# Reading a nanobody interface with TsgA13

The starting design is a 123-residue nanobody that sets all three of its binding loops, CDR1, CDR2 and CDR3, against TsgA13, a putative ABC transporter glucose-binding protein from Haloferax volcanii.

Target sequence: TGGDTGDTDDTEASETTASEGTTSGTTTGDVETTDGGGPSEGETVNAAWVYISEIGDLGWSWAHDQARQAVDEQYDWLETEYTEAVAPSDSERVFEQYAQGDVDVIFGTTFGYQDPMYAVAEDYPDTVFEHATGYRTRENMGRYMGRIYEPRYLAGQATGMVTENNTIGYVAAFPIPEVVRSINAMALGARSVNPEATFKVRWVNAWFDPPTAREAANALIDEGCDVIAQEQDSPAAVRAASDAGVWTSGYNAPMGQFGGENYLISPIWDWTEFYGPTLESLHEGSWEADAFWGGMETGVPMLDEWGPNVSQEVKDQVAATEEQILNDELDVWAGSAFEGESDEFLFQEMSSFVEGVEGEVPS

Starting nanobody: EVQLVESGGGLVQPGGSLRLSCAASGFIFVSYRMYWVRQAPGKGLEWVSEISTMGALYKYADSVEGRFTISRDNAKNTLYLQMNSLRPEDTAVYYCAKGKTWTQWGSGDFDHRGQGTLVTVSS

This is the structural model for those sequences.
């Protein structure tokens, strides 16, 4: 029985138009008068987060939970709870349990939650759902993600400027558009300042597998990579690079303590800039389902602190480029095979590497 | 070079209001959390308020909550503190302070401050 009704009815396949309208990186500042569900104005908001991994991992789930903790502390009208380490196959049950209880809004924080959340949202129209990384919506279900490829491009410039071997290793998770997009943006950034830079990619085929991520980093170093970047939910690749005396860039969380003397900088998340306004809108009774797709101008994707041995020249180059991104003066994809592609394509369909990344994306 | 220039201080009667401003330059303002801190005569620095990079979150010391409002205008690189219902114990030099990049919310961790603006609450 499916909760697969195609849903929505019609009016239009939101799947085919997903992501439109968010290309300017704006969250909607203007409130439409459409009522989307949630608690009455001024009442306590009960919010739940569902995480794919443990919140202590210094990765994706950690970053979301830092924001949960911050909003929990800030708003006396807000009560928060969370369930961690929820596999996608278990998530429908977890969403349903929250929707049956006193929870007003459920945040599902990984791509694999899409179909389960979409189904539960149909059955519980008075509960609000927000899905990180997804591409489907309902009147009571929004989605949200940040353009992490913007700070990836910036960190990429740093890698291109510091490499002496012109060979940068990337410890990757899965060959899906989200990860391919990050690899490509980092390569474009590096090559914007160093046309000789090349990237070697190793796929862990997991978001969290510290031993395998460490092995992949070491293998890339053995292949001649003198800079290691990563897209993992742990600092393991950063630690491996540091142990080997190799420059390194992390992901998700500030990782300077793990990269030590060879730390560059990391793309990271500040989800408070999404969760705060979202929870306020629920408290005020003005929440509406939306497709948030925010760049650095929203504060959600960002960079952490520079490592101790990064030169002023690198910092100055990256700062200048960051200003261009913030002023909407730089298209990360300009000059690449992806120049002019829609947000939908960038979000859902990018499946090949740009020039300078070795090999092909596995199928 | 990081520069933070506070203004808007002055003499005000108890119950009055003032609005402090802080003009920021020499760094990418939008990328940093910002703080107000104050130093009363003969006392150490006291944290007053914190605001996130886009203003989604803000936090206040218990002594000022409900009376003070922190805000920022990222287009103008300016931080504000609206102070209402002022009390004699609010008398202090008020400093605008720049946070480090991302740190745990509420840590109060900053690396630069301005020269300050004096607020005196007295009849």
């Amino acid at each position: 029985t499916g909760g697969d009704t195609g849903d929505t009815d019609d009016t239009e396949a939101s799947e085919t138009t997903a992501s439109e309208g968010t290309t300017s990186g704006t969250t909607t500042g203007d409130v439409e008068t459409t009522d989307g569900g949630g608690p009455s104005e001024g009442e306590t908001v009960n919010a739940a987060w569902v995480y794919i991994s443990e919140i202590g991992d210094l990765g994706w789930s950690w970053a979301h939970d830092q924001a949960r903790q911050a909003v929990d502390e800030q708003y006396d009208w807000l009560e928060t709870e969370y369930t961690e380490a929820v596999a996608p196959s278990d998530s429908e049950r977890v969403f349903e349990q929250y929707a049956q209880g006193d929870v007003d809004v459920i945040f599902g924080t990984t791509f694999g939650y899409q179909d389960p959340m979409y189904a539960v949202a149909e059955d519980y129209p008075d509960t609000v759902f927000e899905h990180a990384t997804g591409y489907r919506t309902r009147e009571n279900m929004g989605r949200y993600m940040g353009r992490i490829y913007e700070p990836r491009y910036l960190a990429g410039q740093a890698t291109g400027m510091v490499t002496e071997n012109n060979t940068i290793g990337y410890v990757a998770a899965f060959p899906i558009p989200e990860v391919v997009r990050s690899i490509n943006a980092m390569a474009l950034g590096a090559r914007s300042v160093n046309p000789e830079a090349t990237f070697k990619v190793r796929w862990v085929n997991a978001w969290f597998d510290p031993p395998t991520a460490r092995e992949a980093a070491n293998a890339l170093i053995d292949e001649g990579c003198d800079v290691i970047a990563q897209e993992q939910d742990s600092p393991a690749a950063v630690r491996a690079a540091s142990d080997a005396g190799v420059w390194t860039s992390g992901y998700n969380a500030p990782m300077g303590q793990f990269g030590g003397e060879n730390y560059l900088i990391s793309p990271i998340w500040d989800w408070t800039e999404f969760y705060g306004p979202t929870l306020e809108s629920l408290h005020e009774g003005s929440w509406e389902a939306d497709a948030f797709w925010g760049g650095m101008e929203t504060g959600v994707p960002m960079l952490d602190e520079w490592g101790p041995n990064v030169s002023q020249e690198v910092k100055d180059q990256v700062a200048a480029t960051e200003e261009q991104i913030l002023n909407d003066e730089l298209d990360v994809w300009a000059g690449s095979a992806f120049e002019g592609e829609s947000d939908e394509f960038l979000f859902q369909e990018m499946s090949s590497f740009v020039e300078g990344v070795e090999g092909e994306v596995p199928s | 070079e990081v520069q933070l220039v506070e203004s808007g201080g002055g003499l005000v009667q108890p119950g009055g209001s003032l609005r402090l401003s802080c003009a920021a330059s020499g760094f990418i303002f939008v990328s940093y959390r910002m703080y107000w801190v104050r130093q009363a005569p003969g006392k150490g620095l006291e944290w007053v308020s914190e605001i996130s990079t886009m203003g989604a979150l803000y936090k206040y010391a218990d002594s000022v909550e409900g009376r003070f409002t922190i805000s920022r205008d990222n287009a103008k690189n300016t931080l504000y503190l609206q102070m209402n219902s002022l009390r004699p114990e609010d008398t202090a030099v008020y400093y605008c302070a720049k946070g480090k990049t991302w740190t745990q919310w509420g840590s109060g961790d900053f690396d630069h401050r301005g020269q300050g603006t004096l607020v005196t609450v007295s009849s």

Every structure here is predicted, and every binding outcome is computed rather than measured. Residues are numbered sequentially along each chain, without an antibody numbering scheme.

CDR1 lies against the target helix carrying E322 and L326. CDR2 hydrogen-bonds to target E273 and reaches E73 and Q74 on another target helix. CDR3 meets the target loop at E305 and rests binder W102 among target residues that include W62 and M302. Each variant is built on and compared with the baseline, the best design so far.

## CDR1 and CDR2 near target D270 and E273

What does R33K do? Binder R33 only grazes target D270.

Result: Computed binding is essentially unchanged, and the baseline stays. K33 makes no lasting contact with the target. Both side chains are positively charged, and neither seems to contribute much.

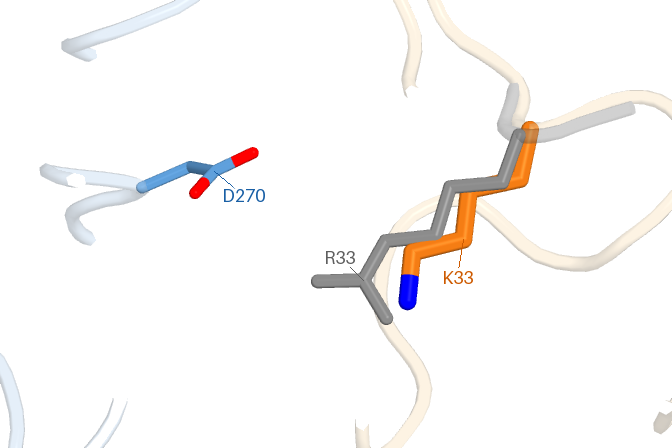
R33K beside target D270, with the old side chain in gray, the new one in orange and the target in blue. Only one of the repeated predictions is pictured each time, with dashes for its possible hydrogen bonds; only those that persist from model to model count as bonds in the text.

How does M54G fare? Binder M54 lies against target E273, E297, T298 and G299, and its backbone hydrogen-bonds to E273.

Result: The variant comes out ahead in the prediction and becomes the baseline. G54 keeps the backbone bond, and the nanobody shifts. Binder I28 now meets target L303 and W306, while binder S31 trades its hydrogen bond to target E322 for one to the L303 backbone. Removing the methionine's bulk may let the loops settle more favorably.

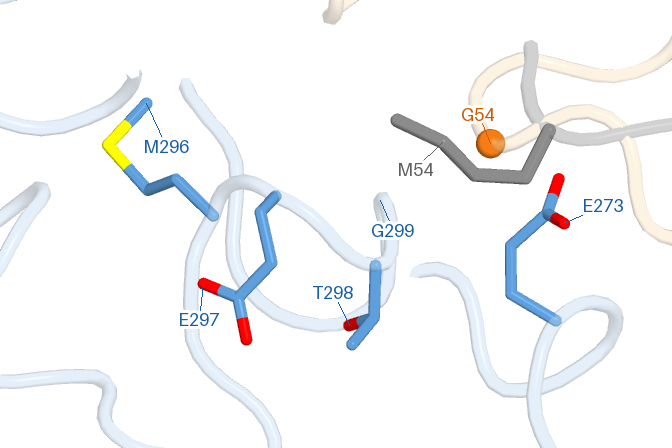
M54G with target E273 and the stretch from M296 to G299.

What happens when S52Y and K98Y come together? Binder S52 hydrogen-bonds to target E273, and in this baseline K98 of CDR3 forms a salt bridge with target E305.

Result: Computed binding goes down sharply, and neither mutation is kept. The nanobody can no longer be placed reliably. Either tyrosine could disrupt a polar contact with a glutamate, so the pair leaves the cause open.

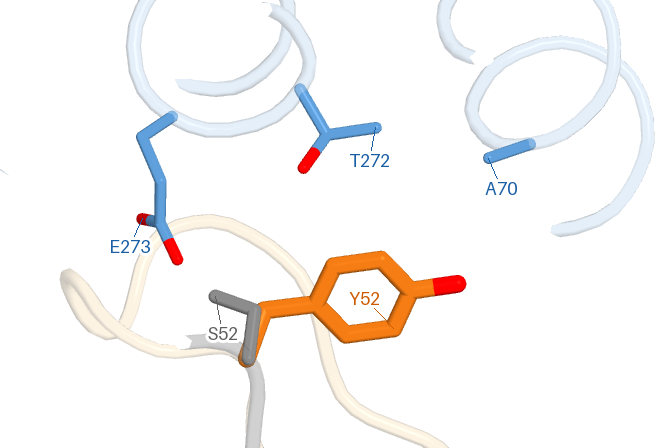
S52Y with target A70, T272 and E273.

What about S52A alone? It removes the hydroxyl through which binder S52 bonds to target E273.

Result: This is a far poorer predicted binder, with no dependable pose. Alanine adds no bulk, which points to the missing hydrogen bond as the likely cause.

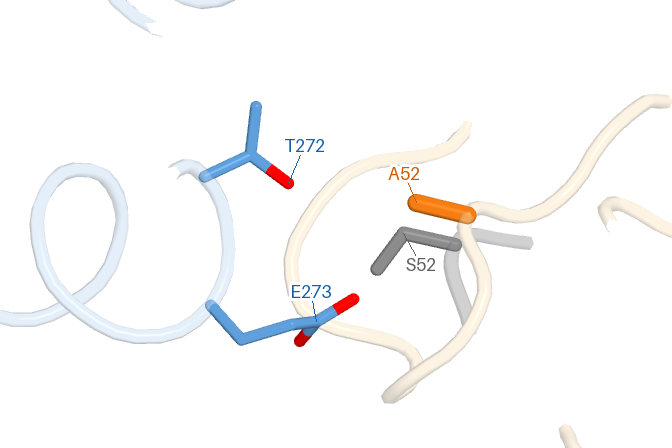
S52A beside target T272 and E273.

How does A56G compare? Binder A56 nestles against target E273 and P277 and bonds to E273 through its backbone.

Result: The variant ranks far worse, and its position on the target is uncertain. Glycine removes a packing methyl group and frees the backbone, which may loosen this part of CDR2. The same residue that helps at position 54 is costly two places along.

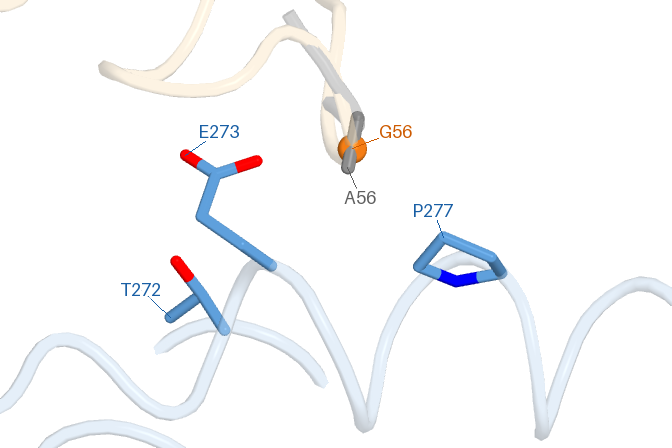
A56G with target T272, E273 and P277.

What follows from pairing A56S with T103Y? Binder A56 touches target E273 and P277, whereas T103 in CDR3 has no consistent partner.

Result: The pair is expected to enhance affinity slightly, and both mutations enter the baseline. S56 retains alanine's contacts and adds a side-chain hydrogen bond to target E273. Y103 leans on target W62 and P254, and neighboring binder W102 gains packing with target I268, W269 and M302. The new bond, the aromatic packing or both could account for the small gain.

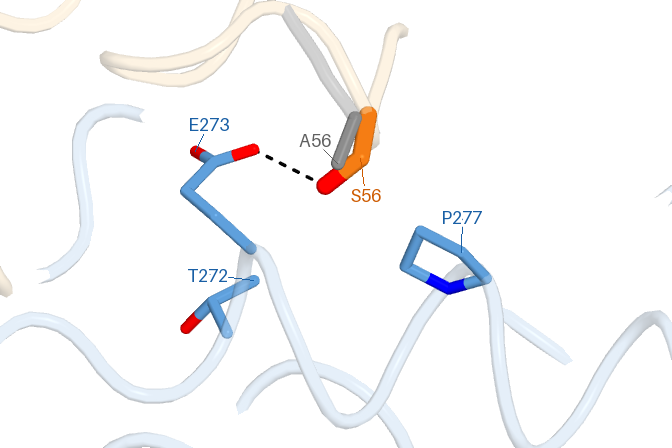
A56S near target T272, E273 and P277.

What is the effect of S52I? A branched hydrocarbon replaces the binder serine that bonds to target E273.

Result: The variant falls far behind in the prediction, with no convincing placement. Tyrosine, alanine and isoleucine now all appear in much poorer variants, suggesting that this site needs a small side chain able to donate a hydrogen bond.

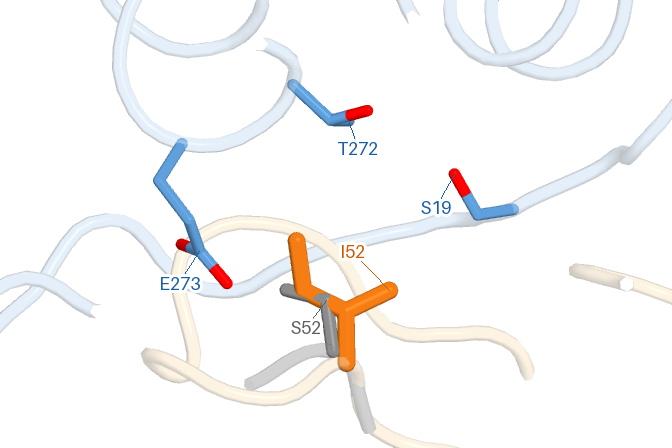
S52I beside target T272 and E273.

## The CDR3 aromatics and the CDR1 patch

What does W105N change? Binder W105 rests on target A70 and hydrogen-bonds to target Q74.

Result: Computed binding drops steeply, so tryptophan stays. N105 has no stable contact with the target. Asparagine is probably too short to reach the helix in this pose, and it lacks the ring's broad packing surface.

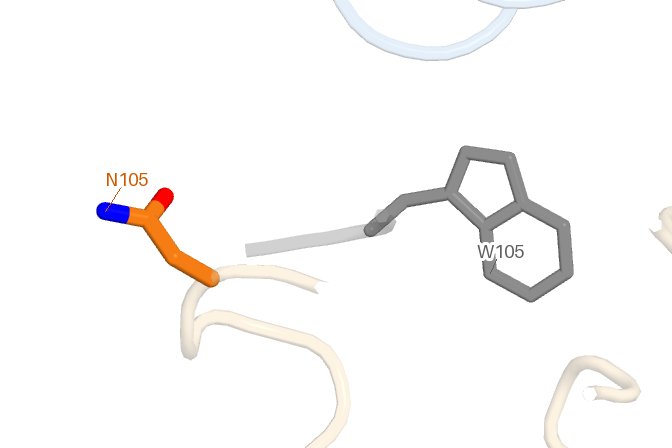
W105N, with the previous binder superimposed on the new pose.

How do V30M and S31W fare together? Binder V30 touches target M296 and L326, while binder S31 touches target M302 and bonds to the target backbone at L303.

Result: The pair ranks far worse and yields no trustworthy pose. Tryptophan may be too large for the serine's site, although this variant alone cannot separate the two mutations.

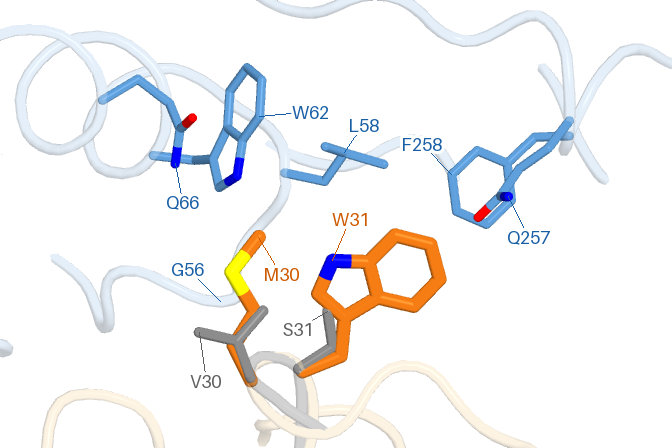
S31W and V30M, with the previous binder superimposed on the new pose and target residues including W62, Q66, Q257 and F258.

What about S31T with Y103T? Binder S31 contacts target M302 and the L303 backbone, and binder Y103 lies against target W62 and P254.

Result: These mutations are expected to reduce affinity greatly, and no clear binding arrangement emerges. Threonine at 103 is compatible with the earlier baselines, so suspicion falls on the extra methyl group at 31. Loss of the tyrosine's packing may also contribute.

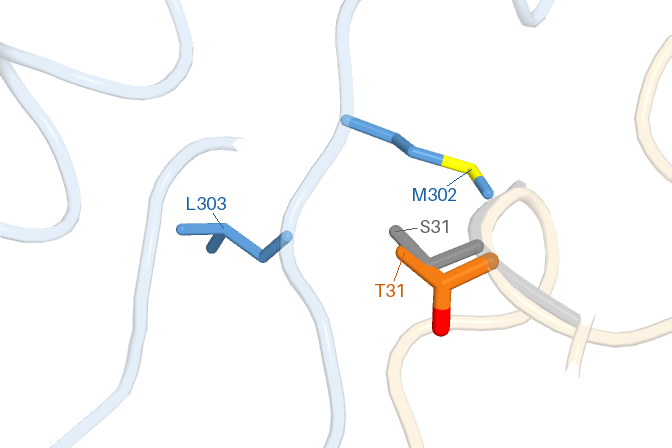
S31T beside target M302 and L303.

How does W105M compare? A flexible, nonpolar chain replaces the binder ring that contacts target A70 and Q74.

Result: It is a much poorer predicted binder, and its pose is unresolved. Hydrophobic character alone appears insufficient here, perhaps because methionine offers neither the flat ring nor its hydrogen-bond donor.

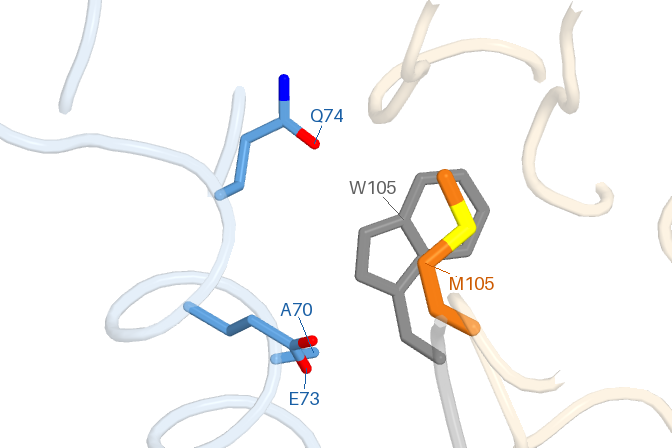
W105M with target A70, E73 and Q74.

What happens when V30M is paired with S56N? Binder V30 sits against target M296 and L326, and binder S56 bonds to target E273 and touches target P277.

Result: Computed binding goes up greatly, and both mutations join the baseline. M30 keeps valine's partners and also reaches target M302 and E322, while N56 preserves serine's contacts. Binder I28 leaves target L303 and E322, and both its backbone and binder Y32 now hydrogen-bond to target E305.

The longer methionine plausibly fills the CDR1 patch more fully, but neither mutation is tested alone. Its presence here does suggest that S31W is the main problem in the earlier pairing.

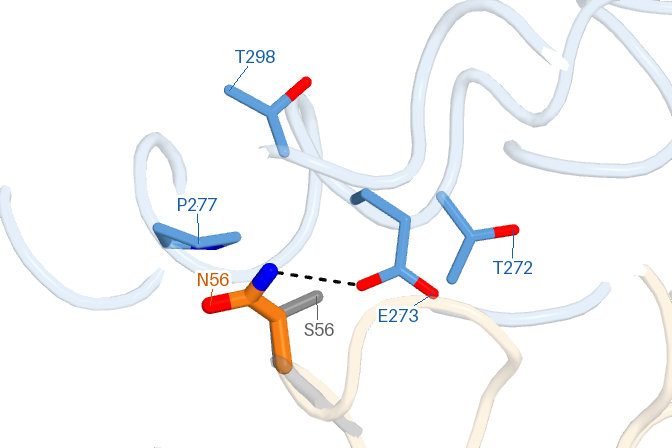
S56N with target T272, E273, P277 and T298.

## The target helix carrying E73 and Q74

What does W105N do on this baseline? Binder W105 now spreads across target A70, E73 and Q74, still hydrogen-bonding to Q74.

Result: The variant comes out slightly behind in the prediction and is not kept. This time N105 touches target A70 and E73, with hydrogen bonds to E73 and the backbone of target Q69. Binder K59 loses its salt bridge to E73. The new bonds may partly replace the ring's contribution, which would explain why the same mutation costs less in this setting.

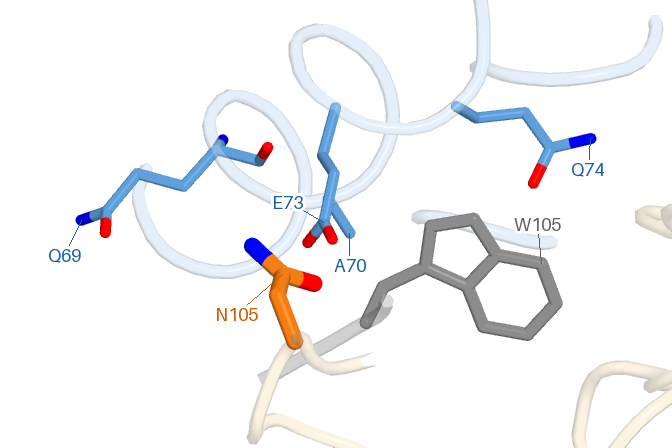
W105N with target Q69, A70, E73 and Q74.

How does K59H fare? Binder K59 forms a salt bridge with target E73.

Result: It ranks slightly worse, so lysine remains. H59 hydrogen-bonds to target Q74 instead. Histidine is shorter and mostly uncharged at neutral pH, and its bond probably makes up only part of the lost charge pairing.

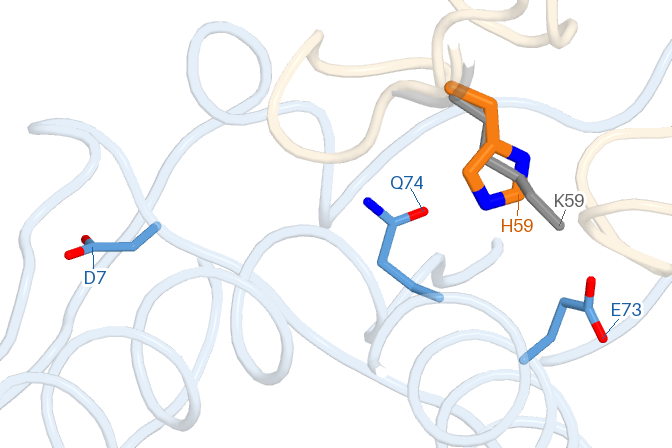
K59H near target E73 and Q74.

## The whole interface

The best design overall is the variant that adds V30M and S56N. Relative to the start it carries V30M, M54G, A56N and T103Y, and it is a far better predicted binder with a well-defined modelled interface.

Final nanobody: EVQLVESGGGLVQPGGSLRLSCAASGFIFMSYRMYWVRQAPGKGLEWVSEISTGGNLYKYADSVEGRFTISRDNAKNTLYLQMNSLRPEDTAVYYCAKGKTWYQWGSGDFDHRGQGTLVTVSS

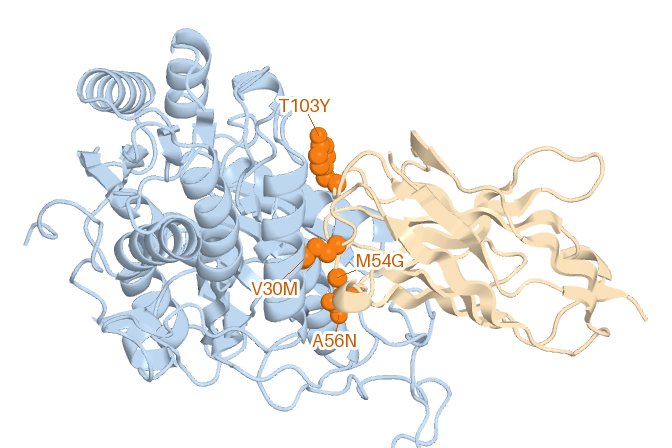
The final complex, with the target in pale blue, the binder in pale orange and the side chains that differ from the start as orange spheres.

The predictions favor a CDR2 that surrounds target E273 with hydrogen bonds from binder S52, T53, G54 and N56. They prefer serine at 52, glycine over methionine at 54, and a compact side chain at 56, where polar residues appear in the better designs. Binder K59 adds a modest benefit opposite target E73.

In CDR1, the favored arrangement places a long nonpolar side chain at 30 among target M296, M302 and L326, keeps a small serine at 31 beside the target backbone, and engages target E305 through binder I28 and Y32. In CDR3, it sets aromatic W102 and Y103 against target W62 and Q66, and W105 across target A70 to Q74.

The predictions argue against replacing binder S52, putting glycine at 56 or giving up the ring at 105, and probably against adding bulk at 31.